An arginine projects from a helix of the target, a DUF4440 domain-containing protein from Teredinibacter turnerae, with glutamates and leucines nearby. The binder is a nanobody. All structures and binding outcomes here come from a structure prediction model, not from measurement.

Target: MQEVIELEKRLLEPAIRRSRPLHESLLHPEFVEIGYSGTEYTREDVIVSLVSCSGIEDKFFTRDFSLGPVTESLCLLTYKSASVQELGEMHRFAIRSSIWKFEGGRWQLRFHQATPVVEGFSTIT

Starting nanobody: QVQLVETGGGLVQPGGSLRLSCTASGFTVRSNHMTWYRQAPGKQRELVAVILANSDETNYTDSVRGRFTISRDNTKNMVYLQMNSLKPEDTAVYYCNVLTIASWGQGTQVTVSS

Computed backbone of the complex, before any changes:
Amino acid sequence: MQEVIELEKRLLEPAIRRSRPLHESLLHPEFVEIGYSGTEYTREDVIVSLVSCSGIEDKFFTRDFSLGPVTESLCLLTYKSASVQELGEMHRFAIRSSIWKFEGGRWQLRFHQATPVVEGFSTIT
Amino acid sequence: QVQLVETGGGLVQPGGSLRLSCTASGFTVRSNHMTWYRQAPGKQRELVAVILANSDETNYTDSVRGRFTISRDNTKNMVYLQMNSLKPEDTAVYYCNVLTIASWGQGTQVTVSS
């Protein structure tokens, strides 16, 4: 079950995110997402957006992964993230939730939601 | 049980060549996206090359494009990475993997000494 943390990180790799066939291999057929802006996306919406993207390189900072089993085949993963700009400045701070489902001998991402953290993460104390 | 065993690494001079091999068991390489990753000391693992399931379509990270070639032999259930024109920057442990499998093999060390 700890392996879903590695799989989540693979979805954040630019080479994986930009490749339709590689990205698809990690998504459950019924995958849905609520994006940083609050927009709801289906699996096909996410895949289509990757095809239409001009190749802006996204780098993510992530920390504080918390993994909770829900059933033997279903787990909840939460973590903190930020997008890293070319000059190292961070923005788009979020707490993210993912549900991973084990089915057909593999884990697939079933649900993902970003919750924006407008003030960023506290560095005080 | 899924297993991936990497071989063929070694010490080579800049401009040299090596061919890495990956022996897969517990699944078929034809029906899976097969990848090579590498990890240099003190760095995160990075994707190097991919060969797509049920096709011969390949892709590469920019730093190796034109120098490295991923291929597979479906009859032997093996994946290869032909590395030409090697540079010191290619020094790393190389891993074969399937994206849906989070565990890693031991990898094979490639050292390009200048």
């Amino acid at each position: 079950m700890q392996e879903v943390i590695e799989l989540e990180k693979r979805l954040l790799e630019p080479a994986i995110r930009r490749s339709r066939p590689l990205h698809e291999s990690l998504l459950h057929p019924e995958f849905v997402e609520i994006g940083y802006s609050g927009t709801e996306y289906t699996r096909e919406d996410v895949i289509v957006s990757l095809v239409s993207c001009s190749g802006i390189e996204d780098k993510f900072f992530t920390r504080d992964f918390s993994l909770g089993p829900v059933t033997e085949s279903l787990c909840l993963l939460t973590y903190k993230s930020a997008s890293v700009q070319e000059l190292g400045e961070m923005h788009r701070f979020a707490i993210r939730s993912s549900i991973w489902k084990f089915e057909g001998g593999r884990w697939q991402l079933r649900f993902h939601q970003a919750t924006p953290v407008v003030e960023g993460f506290s560095t005080i104390t | 049980q899924v297993q991936l065993v990497e071989t063929g690494g070694g010490l080579v001079q800049p401009g040299g060549s090596l061919r890495l091999s990956c022996t897969a068991s517990g699944f078929t390489v034809r029906s899976n996206h097969m990848t090579w990753y590498r990890q240099a000391p003190g760095k995160q693992r990075e994707l190097v090359a991919v060969i797509l399931a049920n096709s011969d379509e390949t892709n590469y990270t920019d730093s190796v494009r034109g120098r490295f070639t991923i291929s597979r032999d479906n009859t032997k259930n093996m994946v290869y990475l032909q590395m030409n024109s090697l540079k010191p920057e290619d020094t790393a442990v190389y891993y074969c993997n399937v994206l849906t499998i989070a565990s890693w093999g031991q990898g094979t060390q490639v050292t390009v000494s200048s």

Numbering runs sequentially along each chain, without an antibody scheme. Every mutation is made in the parent, the best binder so far.

Q: The starting nanobody has no reliably predicted placement, so its CDR3 residue Thr100 has no known partners. What does p.Thr100Lys do?

A: The modelled interface deteriorates. Placement remains uncertain, so contacts offer no explanation.

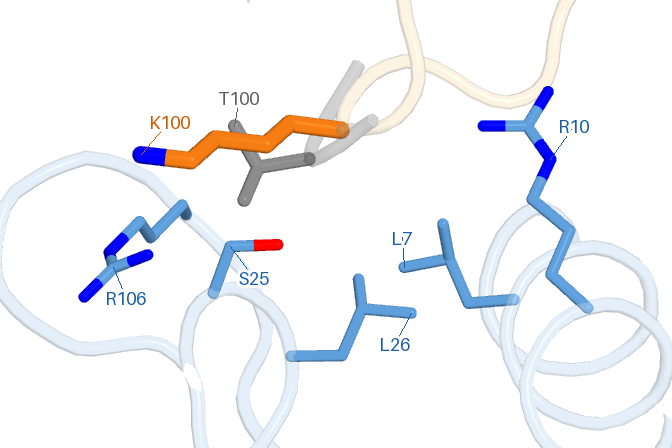
Mutation p.Thr100Lys near target Arg10 and Arg106, with the old side chain gray, the new one orange and target residues blue. The close-ups each come from a single predicted structure, whose polar contacts are dashed; the description keeps to bonds found in a majority of the models.

Q: What about a hydrophobic residue at the same position, p.Thr100Ile?

A: The prediction is essentially unchanged, with the binder still unsettled. Thr100 stays.

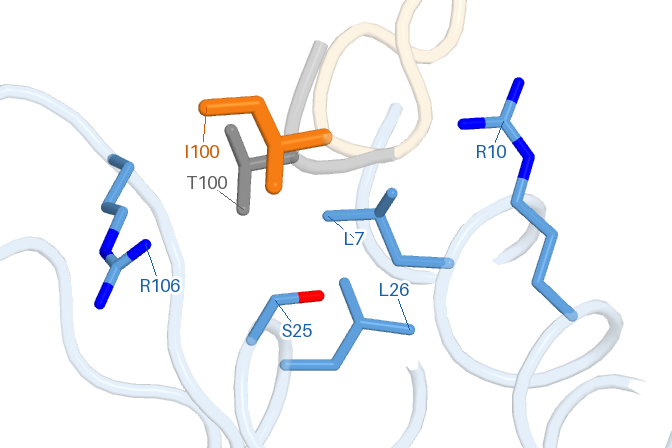
Mutation p.Thr100Ile near target Ser25, Leu26 and Arg106.

Q: Val50 in CDR2 also lacks assignable contacts. How does p.Val50Tyr fare?

A: The modelled interface improves, and this mutant becomes the parent. The binder now docks convincingly, with Tyr50 hydrogen-bonding to target Ser19 and packing against it and Leu22. Tyrosine's reach and hydroxyl probably suit this mixed polar and hydrophobic patch.

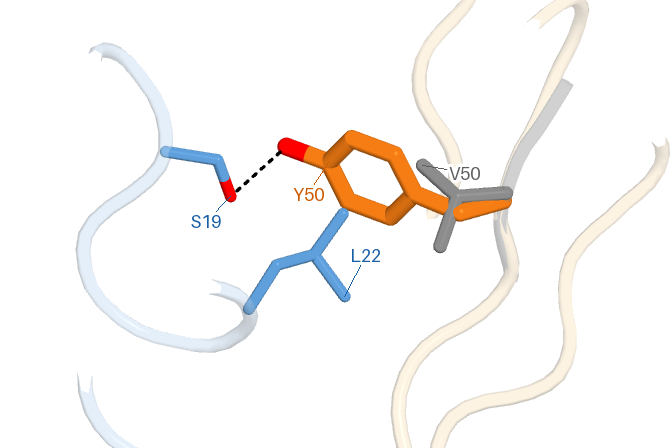
Mutation p.Val50Tyr with target Ser19 and Leu22.

Q: His33 in CDR1 rests against target Pro21 and Leu22. What follows from p.His33Tyr?

A: The modelled interaction gets much weaker, and the binder no longer has a dependable position. The larger ring may not fit.

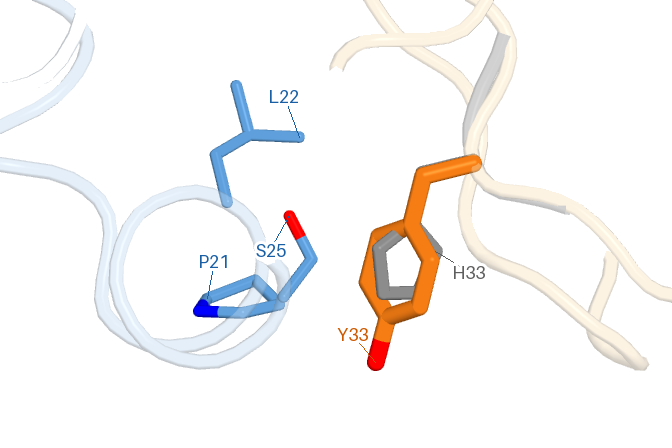
Mutation p.His33Tyr with target Pro21, Leu22 and Ser25.

Q: Ser103 in CDR3 makes no lasting contact with the target. Does p.Ser103Val matter?

A: It is computed to be neutral, and the parent stays. Valine does not engage the target either, which probably explains the tolerance, although some contacts shift elsewhere.

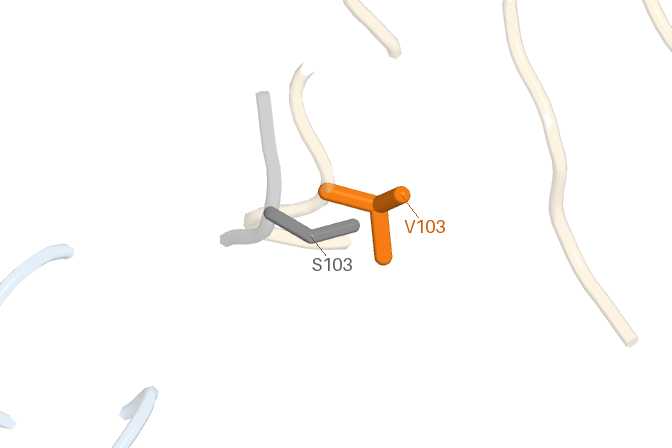
Mutation p.Ser103Val, with no target residue close enough to draw.

Q: Can p.His33Leu stand in for the histidine against target Pro21 and Leu22?

A: The modelled interface deteriorates. Leucine touches both residues, but the backbones of binder Val98 and Ala102 lose their hydrogen bonds to target Arg10. Hydrophobic contact alone seems insufficient here.

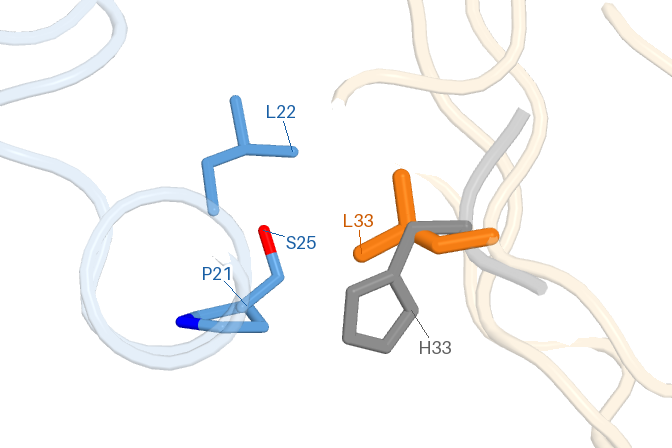
Mutation p.His33Leu with target Pro21 and Leu22.

Q: And p.His33Phe, which offers the same proline and leucine a ring without a hydroxyl?

A: This is computed to be strongly unfavorable, and the docking becomes uncertain. Together, the substitutions suggest that histidine's compact, polar ring is what suits this spot. His33 stays.

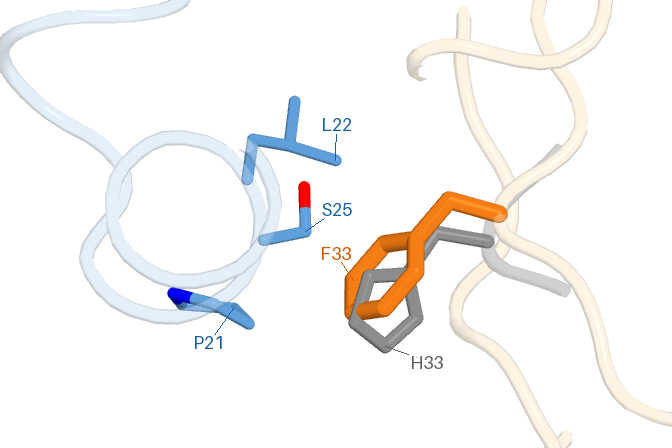
Mutation p.His33Phe with target Pro21 and Leu22.

Q: Leu99 in CDR3 packs against target Ile16, Leu22 and Leu26, and its backbone hydrogen-bonds to Arg10. What does p.Leu99Ile change?

A: The modelled interaction gets stronger, giving a new parent. Ile99 keeps the backbone bond and lies against target Arg10, Ile16 and Leu22, while binder Thr100 picks up target Ser25 and Leu26. Branching nearer the backbone may seat the loop better, even though other binder hydrogen bonds to Arg10 disappear.

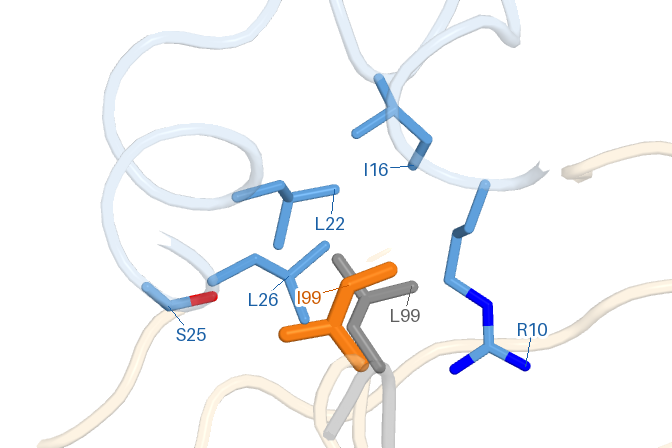
Mutation p.Leu99Ile with target Arg10, Ile16, Leu22 and Leu26.

Q: Leu52 in CDR2 leans on target Pro21. What does the same exchange, p.Leu52Ile, do here?

A: The modelled interface holds level, so Leu52 stays. Isoleucine also meets the proline, which apparently accepts either shape.

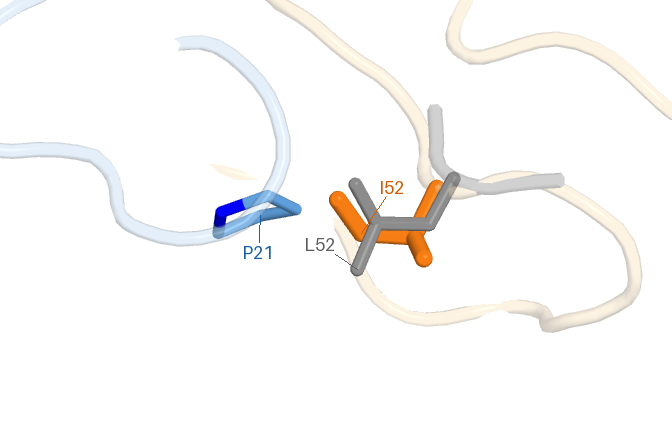
Mutation p.Leu52Ile with target Pro21.

Q: Binder Ala102 in CDR3 sits against target Glu3, Glu6 and Leu7. What is the effect of p.Ala102Met?

A: The modelled interface deteriorates sharply. Methionine keeps those neighbors and reaches target Arg10, but the arginine's bond to the backbone of binder Ile101 is lost. The longer side chain probably pushes the loop out of place.

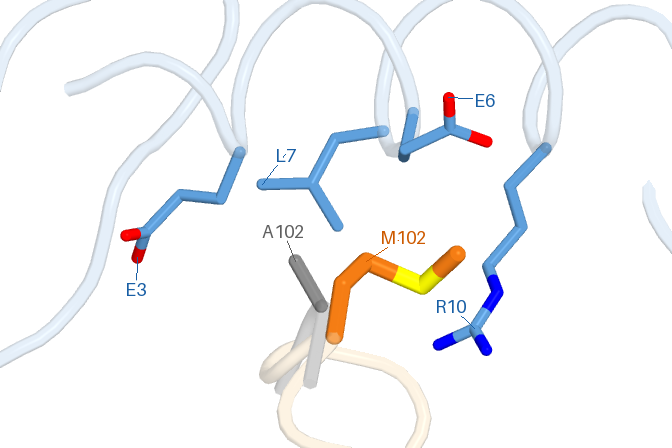
Mutation p.Ala102Met with target Glu3, Glu6, Leu7 and Arg10.

Q: Ile101 in CDR3 engages the target only through that backbone bond to Arg10. What happens with p.Ile101Pro?

A: The modelled interaction gets weaker. Proline makes no persistent contact, and binder Ile99 loses its packing against target Arg10 and Ile16. The rigid ring likely distorts the loop, and hydrogen bonds gained elsewhere do not compensate.

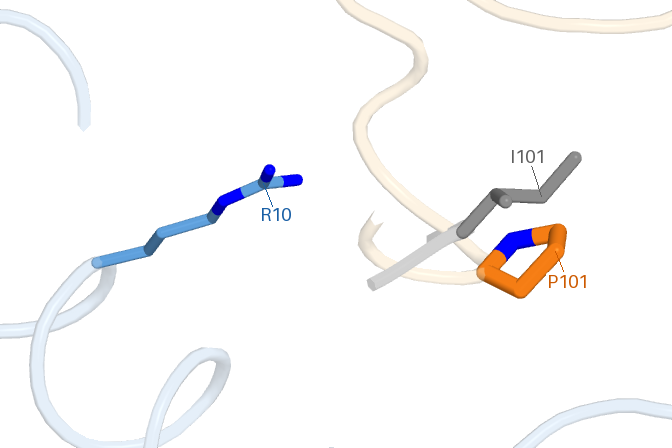
Mutation p.Ile101Pro with target Arg10.

Q: How does p.Ala102Arg fare, placing a positive charge where alanine touches target Glu3, Glu6 and Leu7?

A: It is computed to be highly unfavorable, leaving no trustworthy binding arrangement. As with methionine, size is the likely problem, whatever attraction the glutamates offer. The binder keeps Ala102.

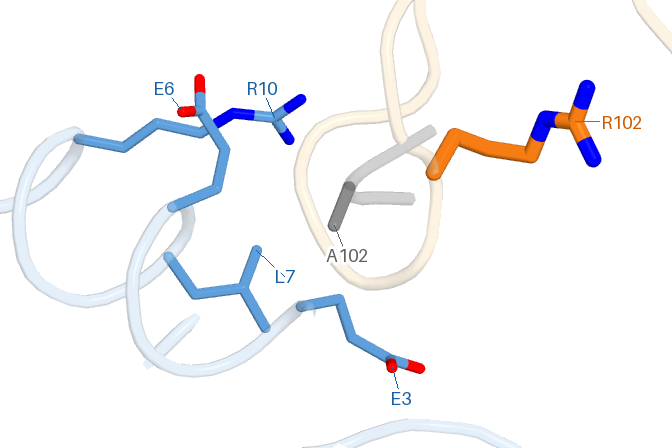
Mutation p.Ala102Arg with target Glu3, Glu6, Leu7 and Arg10.

Q: With the backbone of Ile101 bonded to target Arg10, what does p.Ile101Leu do?

A: Predicted binding hardly moves, and the parent stays. Leucine preserves the bond and, like isoleucine, finds no side-chain partner.

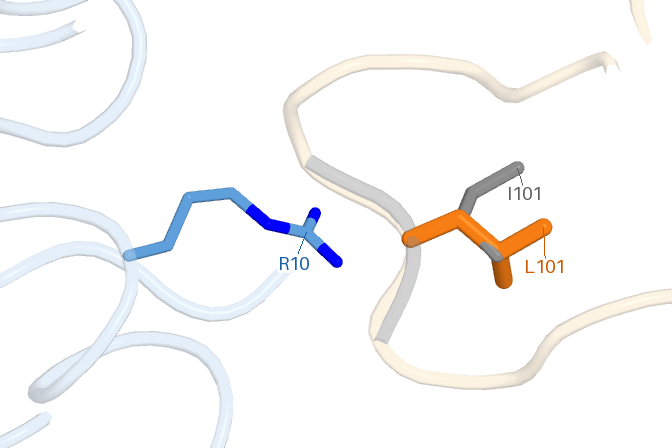
Mutation p.Ile101Leu with target Arg10.

Q: What if that same backbone contact carries a long, charged side chain, as in p.Ile101Arg?

A: The modelled interface improves, and the mutant takes over as parent. Arg101 retains the backbone bond, forms a salt bridge with target Glu3, and packs against it and target Phe102. Elsewhere, binder Arg45 pairs with target Glu6, binder Asn97 hydrogen-bonds to target Arg10, and binder Thr100 bonds backbone to backbone with target Trp107. Arginine's length and charge probably reach partners that isoleucine and leucine cannot.

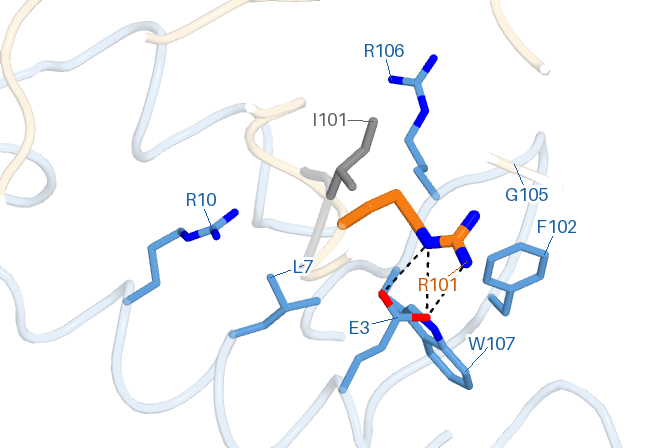
Mutation p.Ile101Arg with target Glu3, Arg10, Phe102 and Trp107.

Q: Arg101 now touches target Glu3, Arg10 and Phe102. What comes of reversing its charge with p.Arg101Asp?

A: A much weaker modelled interaction results. Aspartate keeps only the backbone bond to target Arg10, and the links from binder Arg45 to target Glu6 and from binder Tyr50 to target Ser19 break. A short acidic side chain cannot bridge to Glu3 and may be repelled by it. Arg101 stays.

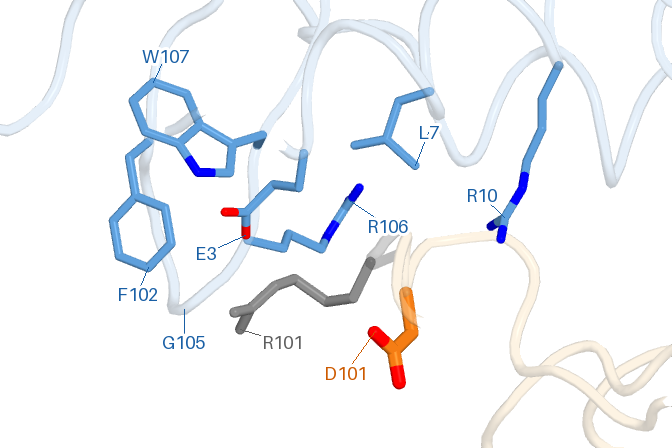
Mutation p.Arg101Asp with target Glu3, Arg10 and Phe102.

Q: Tyr50 hydrogen-bonds to target Ser19 and packs against it and Leu22. With CDR3 now altered, what does the reversion p.Tyr50Val do?

A: The modelled interface deteriorates greatly. Valine reaches only Leu22, and the distant bond between binder Thr100 and target Trp107 also goes. Tyr50 appears to steady the whole binder, and it stays.

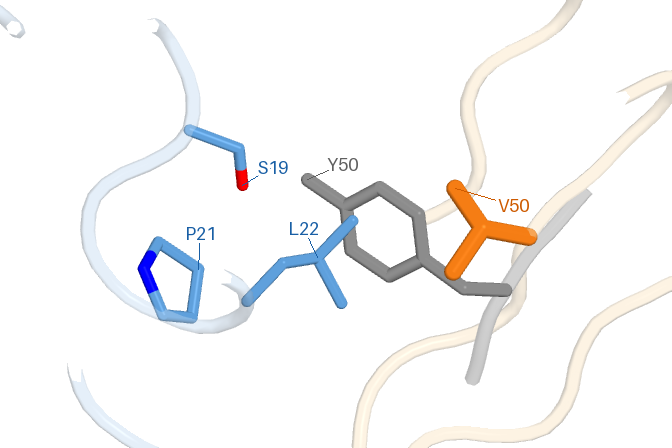
Mutation p.Tyr50Val with target Ser19, Pro21 and Leu22.

Q: Thr100 contacts target Ser25, Leu26 and Arg106, besides its backbone bond with Trp107. How does p.Thr100Phe compare?

A: The computed outcome is about even, so Thr100 is retained. Phenylalanine touches only Arg106, and the salt bridge from binder Arg45 to target Glu6 is lost, while binder His33 and Ile99 gain some packing. The contacts do not clearly explain why the losses cost so little.

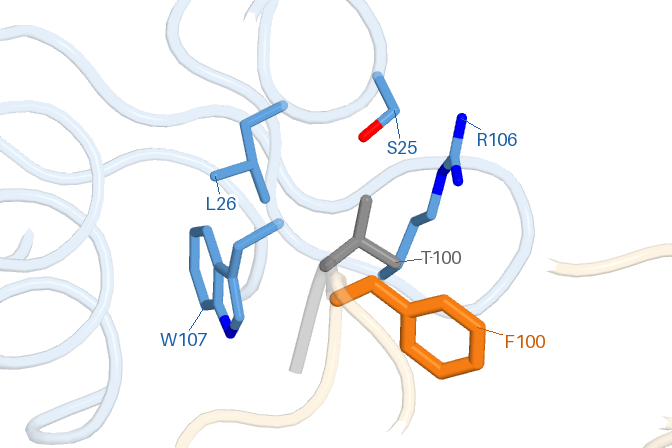
Mutation p.Thr100Phe with target Ser25, Leu26, Arg106 and Trp107.

The best design carries p.Val50Tyr, p.Leu99Ile and p.Ile101Arg. Its modelled interaction is far stronger than that of the starting nanobody, and its interface is predicted with confidence.

Final nanobody: QVQLVETGGGLVQPGGSLRLSCTASGFTVRSNHMTWYRQAPGKQRELVAYILANSDETNYTDSVRGRFTISRDNTKNMVYLQMNSLKPEDTAVYYCNVITRASWGQGTQVTVSS

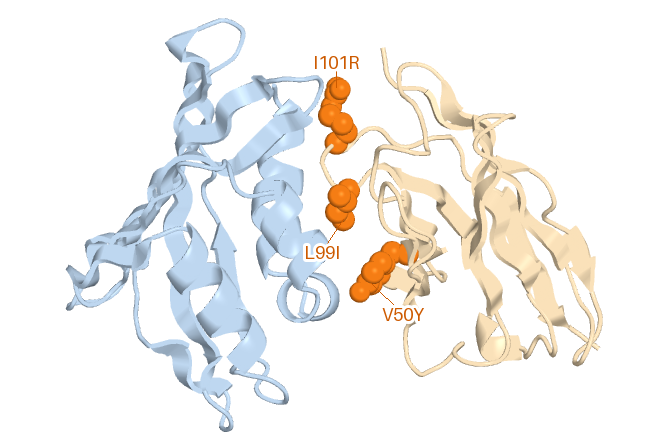
The final complex, with the target pale blue, the binder pale orange and the side chains that differ from the start as orange spheres.

Against this target, the predictions favor a CDR3 that holds target Arg10 through the side chain of Asn97 and the backbones of residues 99 and 101. Within that loop they prefer isoleucine over leucine at 99, a long positive side chain at 101 for target Glu3, and a small alanine at 102 against the helix. Around target Ser19, Pro21 and Leu22, they favor tyrosine at binder position 50 and histidine at 33, which in the final model hydrogen-bonds to the backbone of Pro21. The framework also contributes, though it was not varied: binder Arg45 and Trp104 meet target Glu6, binder Tyr37 bonds to target Glu13, and binder Leu47 covers target Ala15.

Binder positions 52, 100 and 103 tolerate the hydrophobic replacements tried, though lysine at 100 fares worse in the poorly placed starting design. The predictions disfavor bulk at 102, proline or aspartate at 101, a return to valine at 50, and tyrosine, phenylalanine or leucine in place of His33.